User: How can a binder grip a surface where greasy side chains lie among charged groups and exposed backbone? That is the problem at this site on a bacterial glutaredoxin domain-containing protein. The binder is a nanobody, numbered sequentially along its chain.

Target: MKITLFATTTCPYCKMVKDYLAAKNLPFTEKLIDQDELAKSEMMRLSDGYLGVPFTLVEKDNGETKKIVGFDQKLFDETISTNEHQ

Starting nanobody: QVQLQESGGGLVQPGGSLRLSCAASGFLDNDATYSWVRQAPGEGREWVSSIIGRSGATFYAKSVKGRFTIARDNVKNTLYLLMDSLKSDDTAVYYCAKNEPRRGIIETSWGQGTQVTVSS

Reply: It has to cover the nonpolar parts without stranding the polar ones. All structures and binding effects here are inferred by computation, not observed.

At the start, the target loop from D48 to L51 meets binder R45, W47 and W110 in the framework, S50 and F59 in CDR2, and N99 and P101 in CDR3. Further along CDR3, G104 pairs with the backbone of target V69, and I106 rests against target S47, Y50, F55 and V69.

User: What's the verdict on the first round's mutation, N99L?

Reply: Favourable: predicted binding improves greatly. Asparagine hydrogen-bonds to the backbone of target D48 and touches Y50. Leucine gives up that bond but lies along target D48, G49 and Y50. Meanwhile, binder S35 picks up a bond to the D48 backbone, and binder W47 gains contact with that residue. The loop is probably better covered while keeping a polar partner. L99 carries forward.

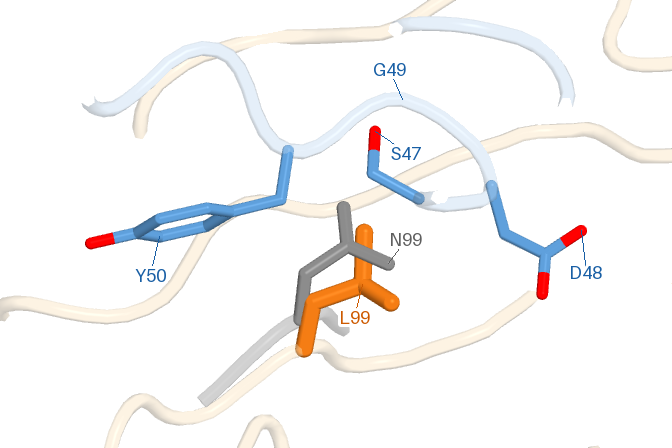
N99L beside target S47, D48, G49 and Y50, with the old side chain gray, the new one orange and target residues blue. In every panel, a dashed line is a polar contact in that particular model; the description keeps to bonds found in a majority of the models.

User: Should S35D be considered a downgrade from the best design so far?

Reply: Yes, a large predicted downgrade. In CDR1, serine bonds to the backbone of target D48. The aspartate variant cannot be placed reliably, so its contacts are unknown. Plausibly, it suffers from losing a hydrogen-bond donor and bringing negative charge near D48. S35 stays.

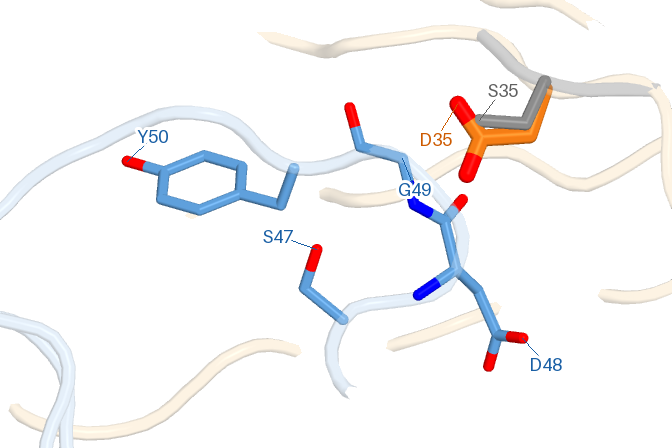
S35D laid onto the earlier design's pose, with target S47, D48, G49 and Y50.

User: Does P101V undermine what the design already does well?

Reply: No, it builds on it, with better predicted binding. Proline at this CDR3 position touches target Y50, whereas valine also reaches V69. A compact nonpolar side chain seems well suited to bridging the target's loop and strand. Binder W47 loses its contact with target D48, but V101 is kept alongside L99.

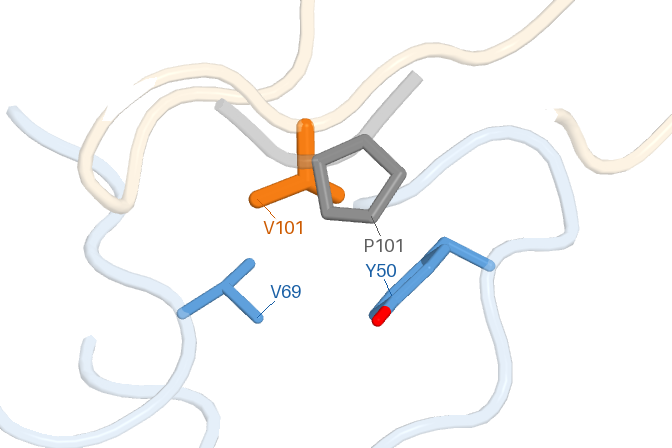
P101V with target Y50 and V69.

User: What's the verdict on V101F?

Reply: Unfavourable, with much weaker predicted binding. Phenylalanine meets target Y50 and V69 just as valine does, but binder L99 loses touch with target G49. The ring may be too bulky to fit without disturbing its neighbours. Valine remains.

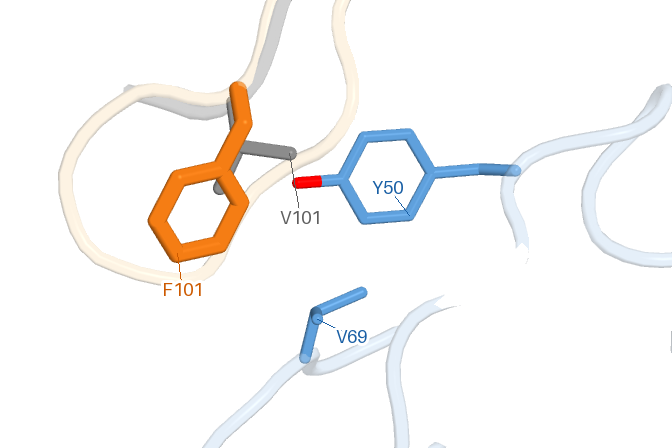
V101F with target Y50 and V69.

User: Is L99N a downgrade, now that V101 is present?

Reply: Yes, it is modelled as a downgrade. Asparagine bonds to the backbone of target D48 and Y50 and still leans on Y50, but lacks leucine's packing against D48 and G49. Binder S35 loses its bond to the loop, while binder I52 gains contact with target L51. The new polar bonds apparently do not repay these losses, and L99 stays.

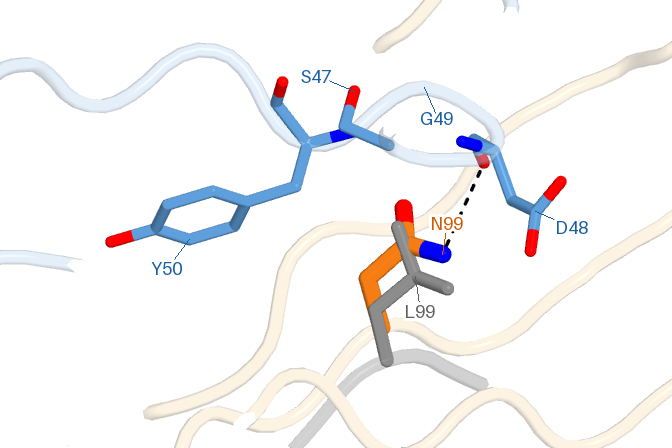
L99N with target S47, D48, G49 and Y50.

User: Does S50H undermine the best design so far?

Reply: Yes, it is predicted to undermine it severely. The binder's serine, in CDR2, hydrogen-bonds to the backbone of target G49. Histidine yields no trustworthy bound arrangement, so any explanation is tentative, but its ring may not fit so close to the target's main chain. Serine is retained.

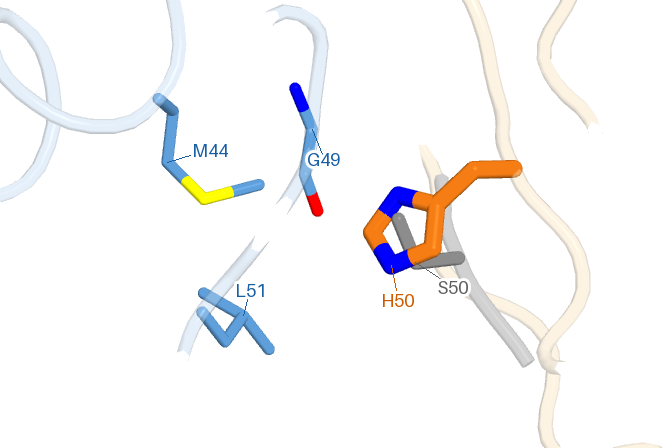
S50H with target M44, G49 and L51.

User: What's the verdict on I106L?

Reply: Favourable: computed binding improves. Leucine keeps this CDR3 position against target S47, Y50 and F55, exchanges V69 for K67, and forms a backbone-to-backbone hydrogen bond with K67. Since the side chains are isomers, shape is the likely cause: branching further from the main chain may let CDR3 settle against the target strand. L106 joins L99 and V101.

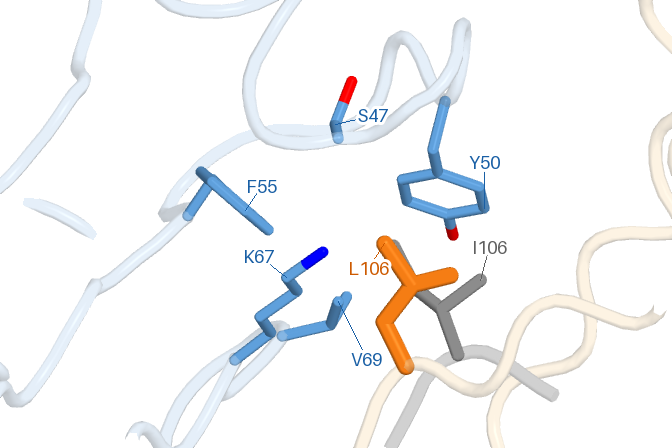
I106L with target S47, Y50, F55, K67 and V69.

User: Should T33V count as a downgrade?

Reply: Yes, a predicted downgrade. Threonine in CDR1 only grazes target G49 and Y50. Valine replaces its hydroxyl with a methyl and packs against Y50. That added contact does not explain the decline. T33 stays.

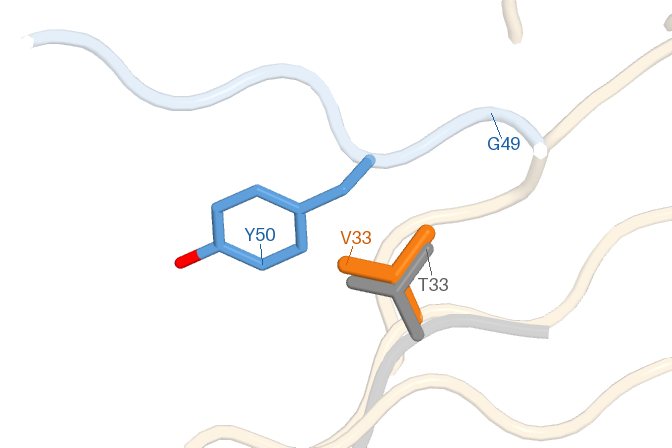
T33V with target G49 and Y50.

User: Does L99N undermine the design in this round, with L106 in place?

Reply: Yes, expected binding weakens. Asparagine bonds to the backbone of target D48 and touches Y50, where leucine spreads across D48, G49 and Y50. The preference for leucine thus holds across these backgrounds, suggesting that covering the loop matters more than bonding to it from here. L99 is kept.

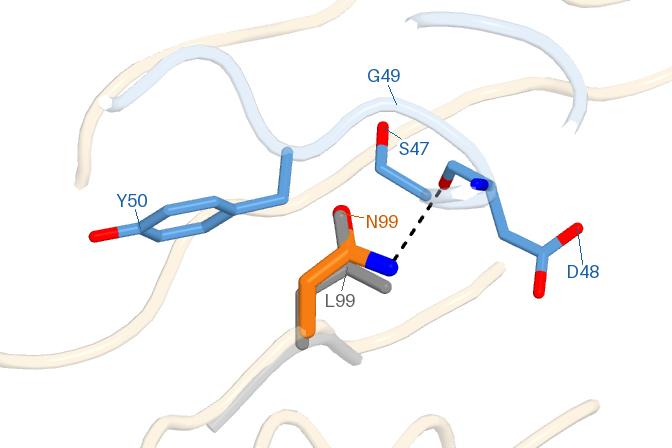
L99N beside target S47, D48, G49 and Y50.

User: And the verdict on L99W?

Reply: Unfavourable, with far weaker predicted binding. Leucine's fit along target D48, G49 and Y50 gives way to a complex too uncertain to read contacts from. Tryptophan is also hydrophobic, but probably exceeds the available space. Leucine stays.

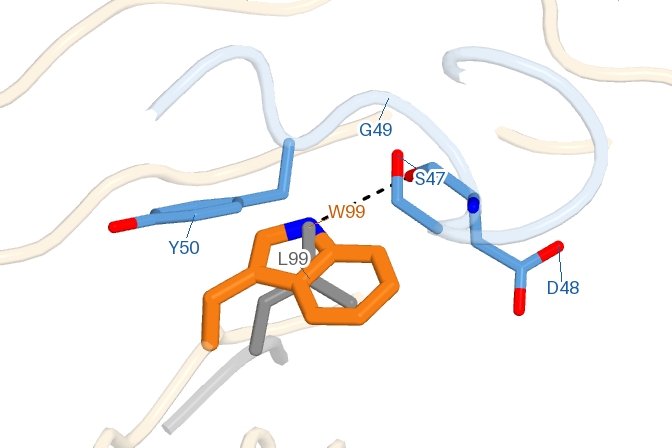
L99W with target S47, D48, G49 and Y50.

User: Would V101K be a step down from the best design so far?

Reply: Yes, a step down in the predictions. Lysine still touches target Y50 and V69, while binder I105 gains contact with target K66 and binder L106 with target V69. The contacts alone do not account for the loss, though placing a charge against this largely nonpolar patch may be costly. V101 remains.

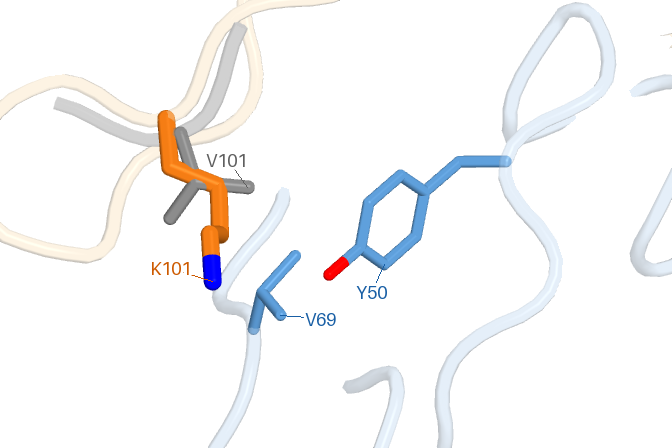
V101K with target Y50 and V69.

User: Does S50Q undercut what already works?

Reply: Yes, modelled binding falls sharply. Glutamine preserves serine's hydrogen bond to the backbone of target G49 and also presses against that residue, while binder I105 gains contact with target I68. Keeping the bond is evidently not enough. Together with histidine, this suggests that the position has room only for a small side chain. The binder keeps S50.

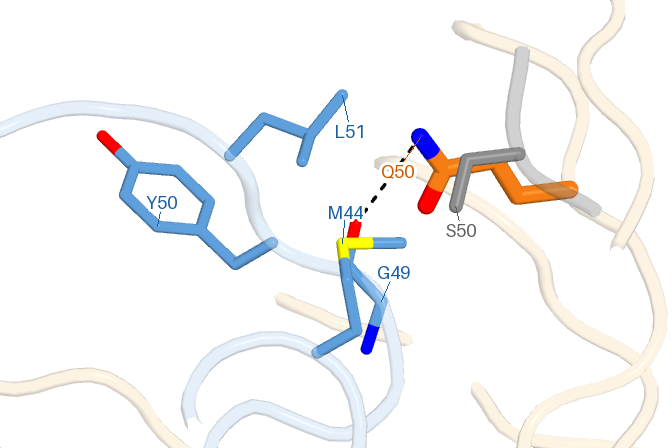
S50Q with target M44, G49, Y50 and L51.

User: What's the verdict on L106Q?

Reply: Unfavourable, with weaker computed binding. Glutamine retains the backbone bond to target K67 and the contacts with S47, Y50 and F55, but its packing shifts from K67 to V69. A polar amide probably pays more than leucine does to leave water and sit beside aromatic rings. L106 stays.

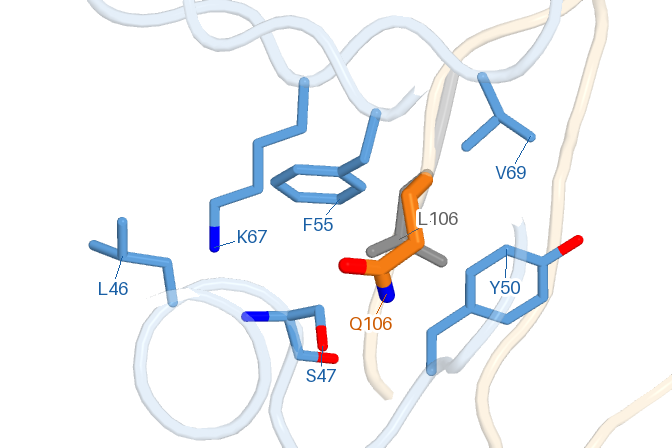
L106Q with target S47, Y50, F55, K67 and V69.

User: Should G104S be considered a downgrade?

Reply: Yes, it is predicted to be one. Both residues pair this part of the CDR3 backbone with the backbone of target V69, so the contacts offer no explanation. Glycine may allow a bend or close approach that serine makes harder. G104 is retained.

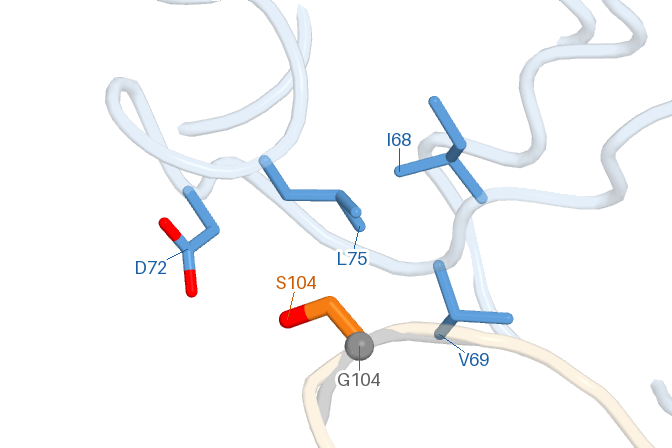
G104S with target I68, V69, D72 and L75.

User: Does L106K undermine the best design so far?

Reply: Yes, and the predicted loss is large. Lysine keeps the backbone bond to target K67 and contact with S47 and Y50, reaches V69, and forms a salt bridge with D48. However, it loses packing against target F55 and K67 and puts its positive charge near that of K67. Repulsion and poorer nonpolar contact likely outweigh the salt bridge. Leucine remains.

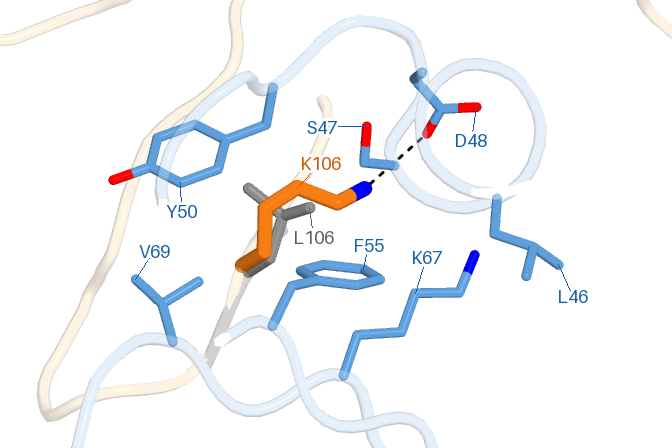
L106K with target S47, D48, Y50, F55, K67 and V69.

User: What's the verdict on L99G?

Reply: Unfavourable: binding is expected to weaken. Leucine covers target D48, G49 and Y50, whereas glycine merely brushes Y50. Binder T33 now rests against that tyrosine, but presumably cannot fill the gap left by the missing side chain. L99 stays.

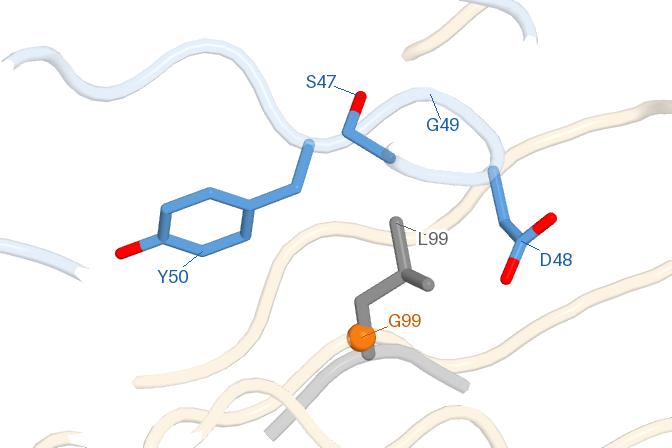
L99G with target S47, D48, G49 and Y50.

User: Is L106E a downgrade from the best design so far?

Reply: Yes, a steep predicted downgrade. Glutamate keeps the backbone bond and packing with target K67 but loses S47, Y50 and F55. Binder T108 also loses its hydrogen bond and packing with target D48. New contacts from binder W47 to target D48 and binder I105 to target I68 do not compensate. This aromatic patch seems to tolerate neither sign of charge, and L106 is kept.

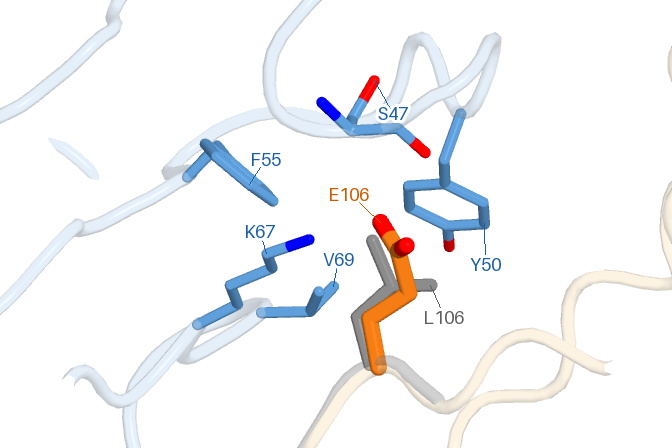
L106E with target S47, Y50, F55, K67 and V69.

User: Which design ranks highest overall?

Reply: The one carrying N99L, P101V and I106L. It is predicted to bind far better than the start, and its interface is modelled with confidence.

Its sequence is: QVQLQESGGGLVQPGGSLRLSCAASGFLDNDATYSWVRQAPGEGREWVSSIIGRSGATFYAKSVKGRFTIARDNVKNTLYLLMDSLKSDDTAVYYCAKLEVRRGILETSWGQGTQVTVSS

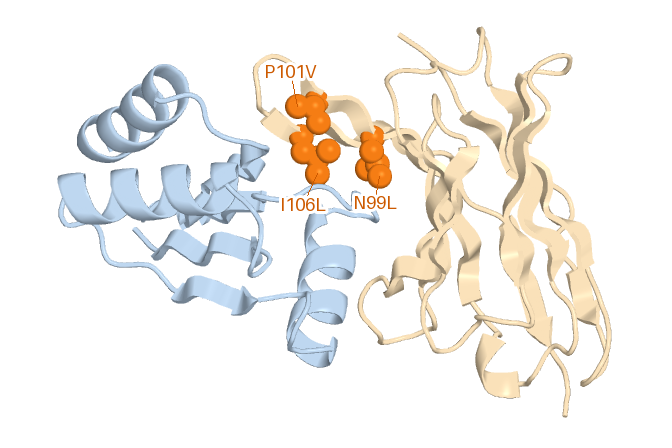
The whole final complex, with the target pale blue, the binder pale orange and the side chains from N99L, P101V and I106L as orange spheres.

User: So what does this target want from a binder?

Reply: The predictions favour medium-sized aliphatic side chains in CDR3, gathered around target Y50. Binder L99 covers the target loop, V101 bridges target Y50 and V69, and L106 lies against target S47, Y50, F55 and K67.

They also favour small residues where the binder meets target backbone: serines at binder 35 and 50, bonding to target D48 and G49, and glycine at binder 104, pairing with target V69. Threonine is preferred over valine at binder 33. Around these, binder W47 covers target M44 and G49, F59 meets target L51, I105 meets target L75, and T108 and W110 engage target D48, although no mutation tests those positions.

The predictions argue against bulky rings at binder 99 and 101, asparagine or glycine at 99, larger residues at 50, an amide at 106, and the charges tried at 35, 101 and 106. An extra hydrogen bond or salt bridge appears to be worth less here than a side chain whose size and polarity match its surroundings.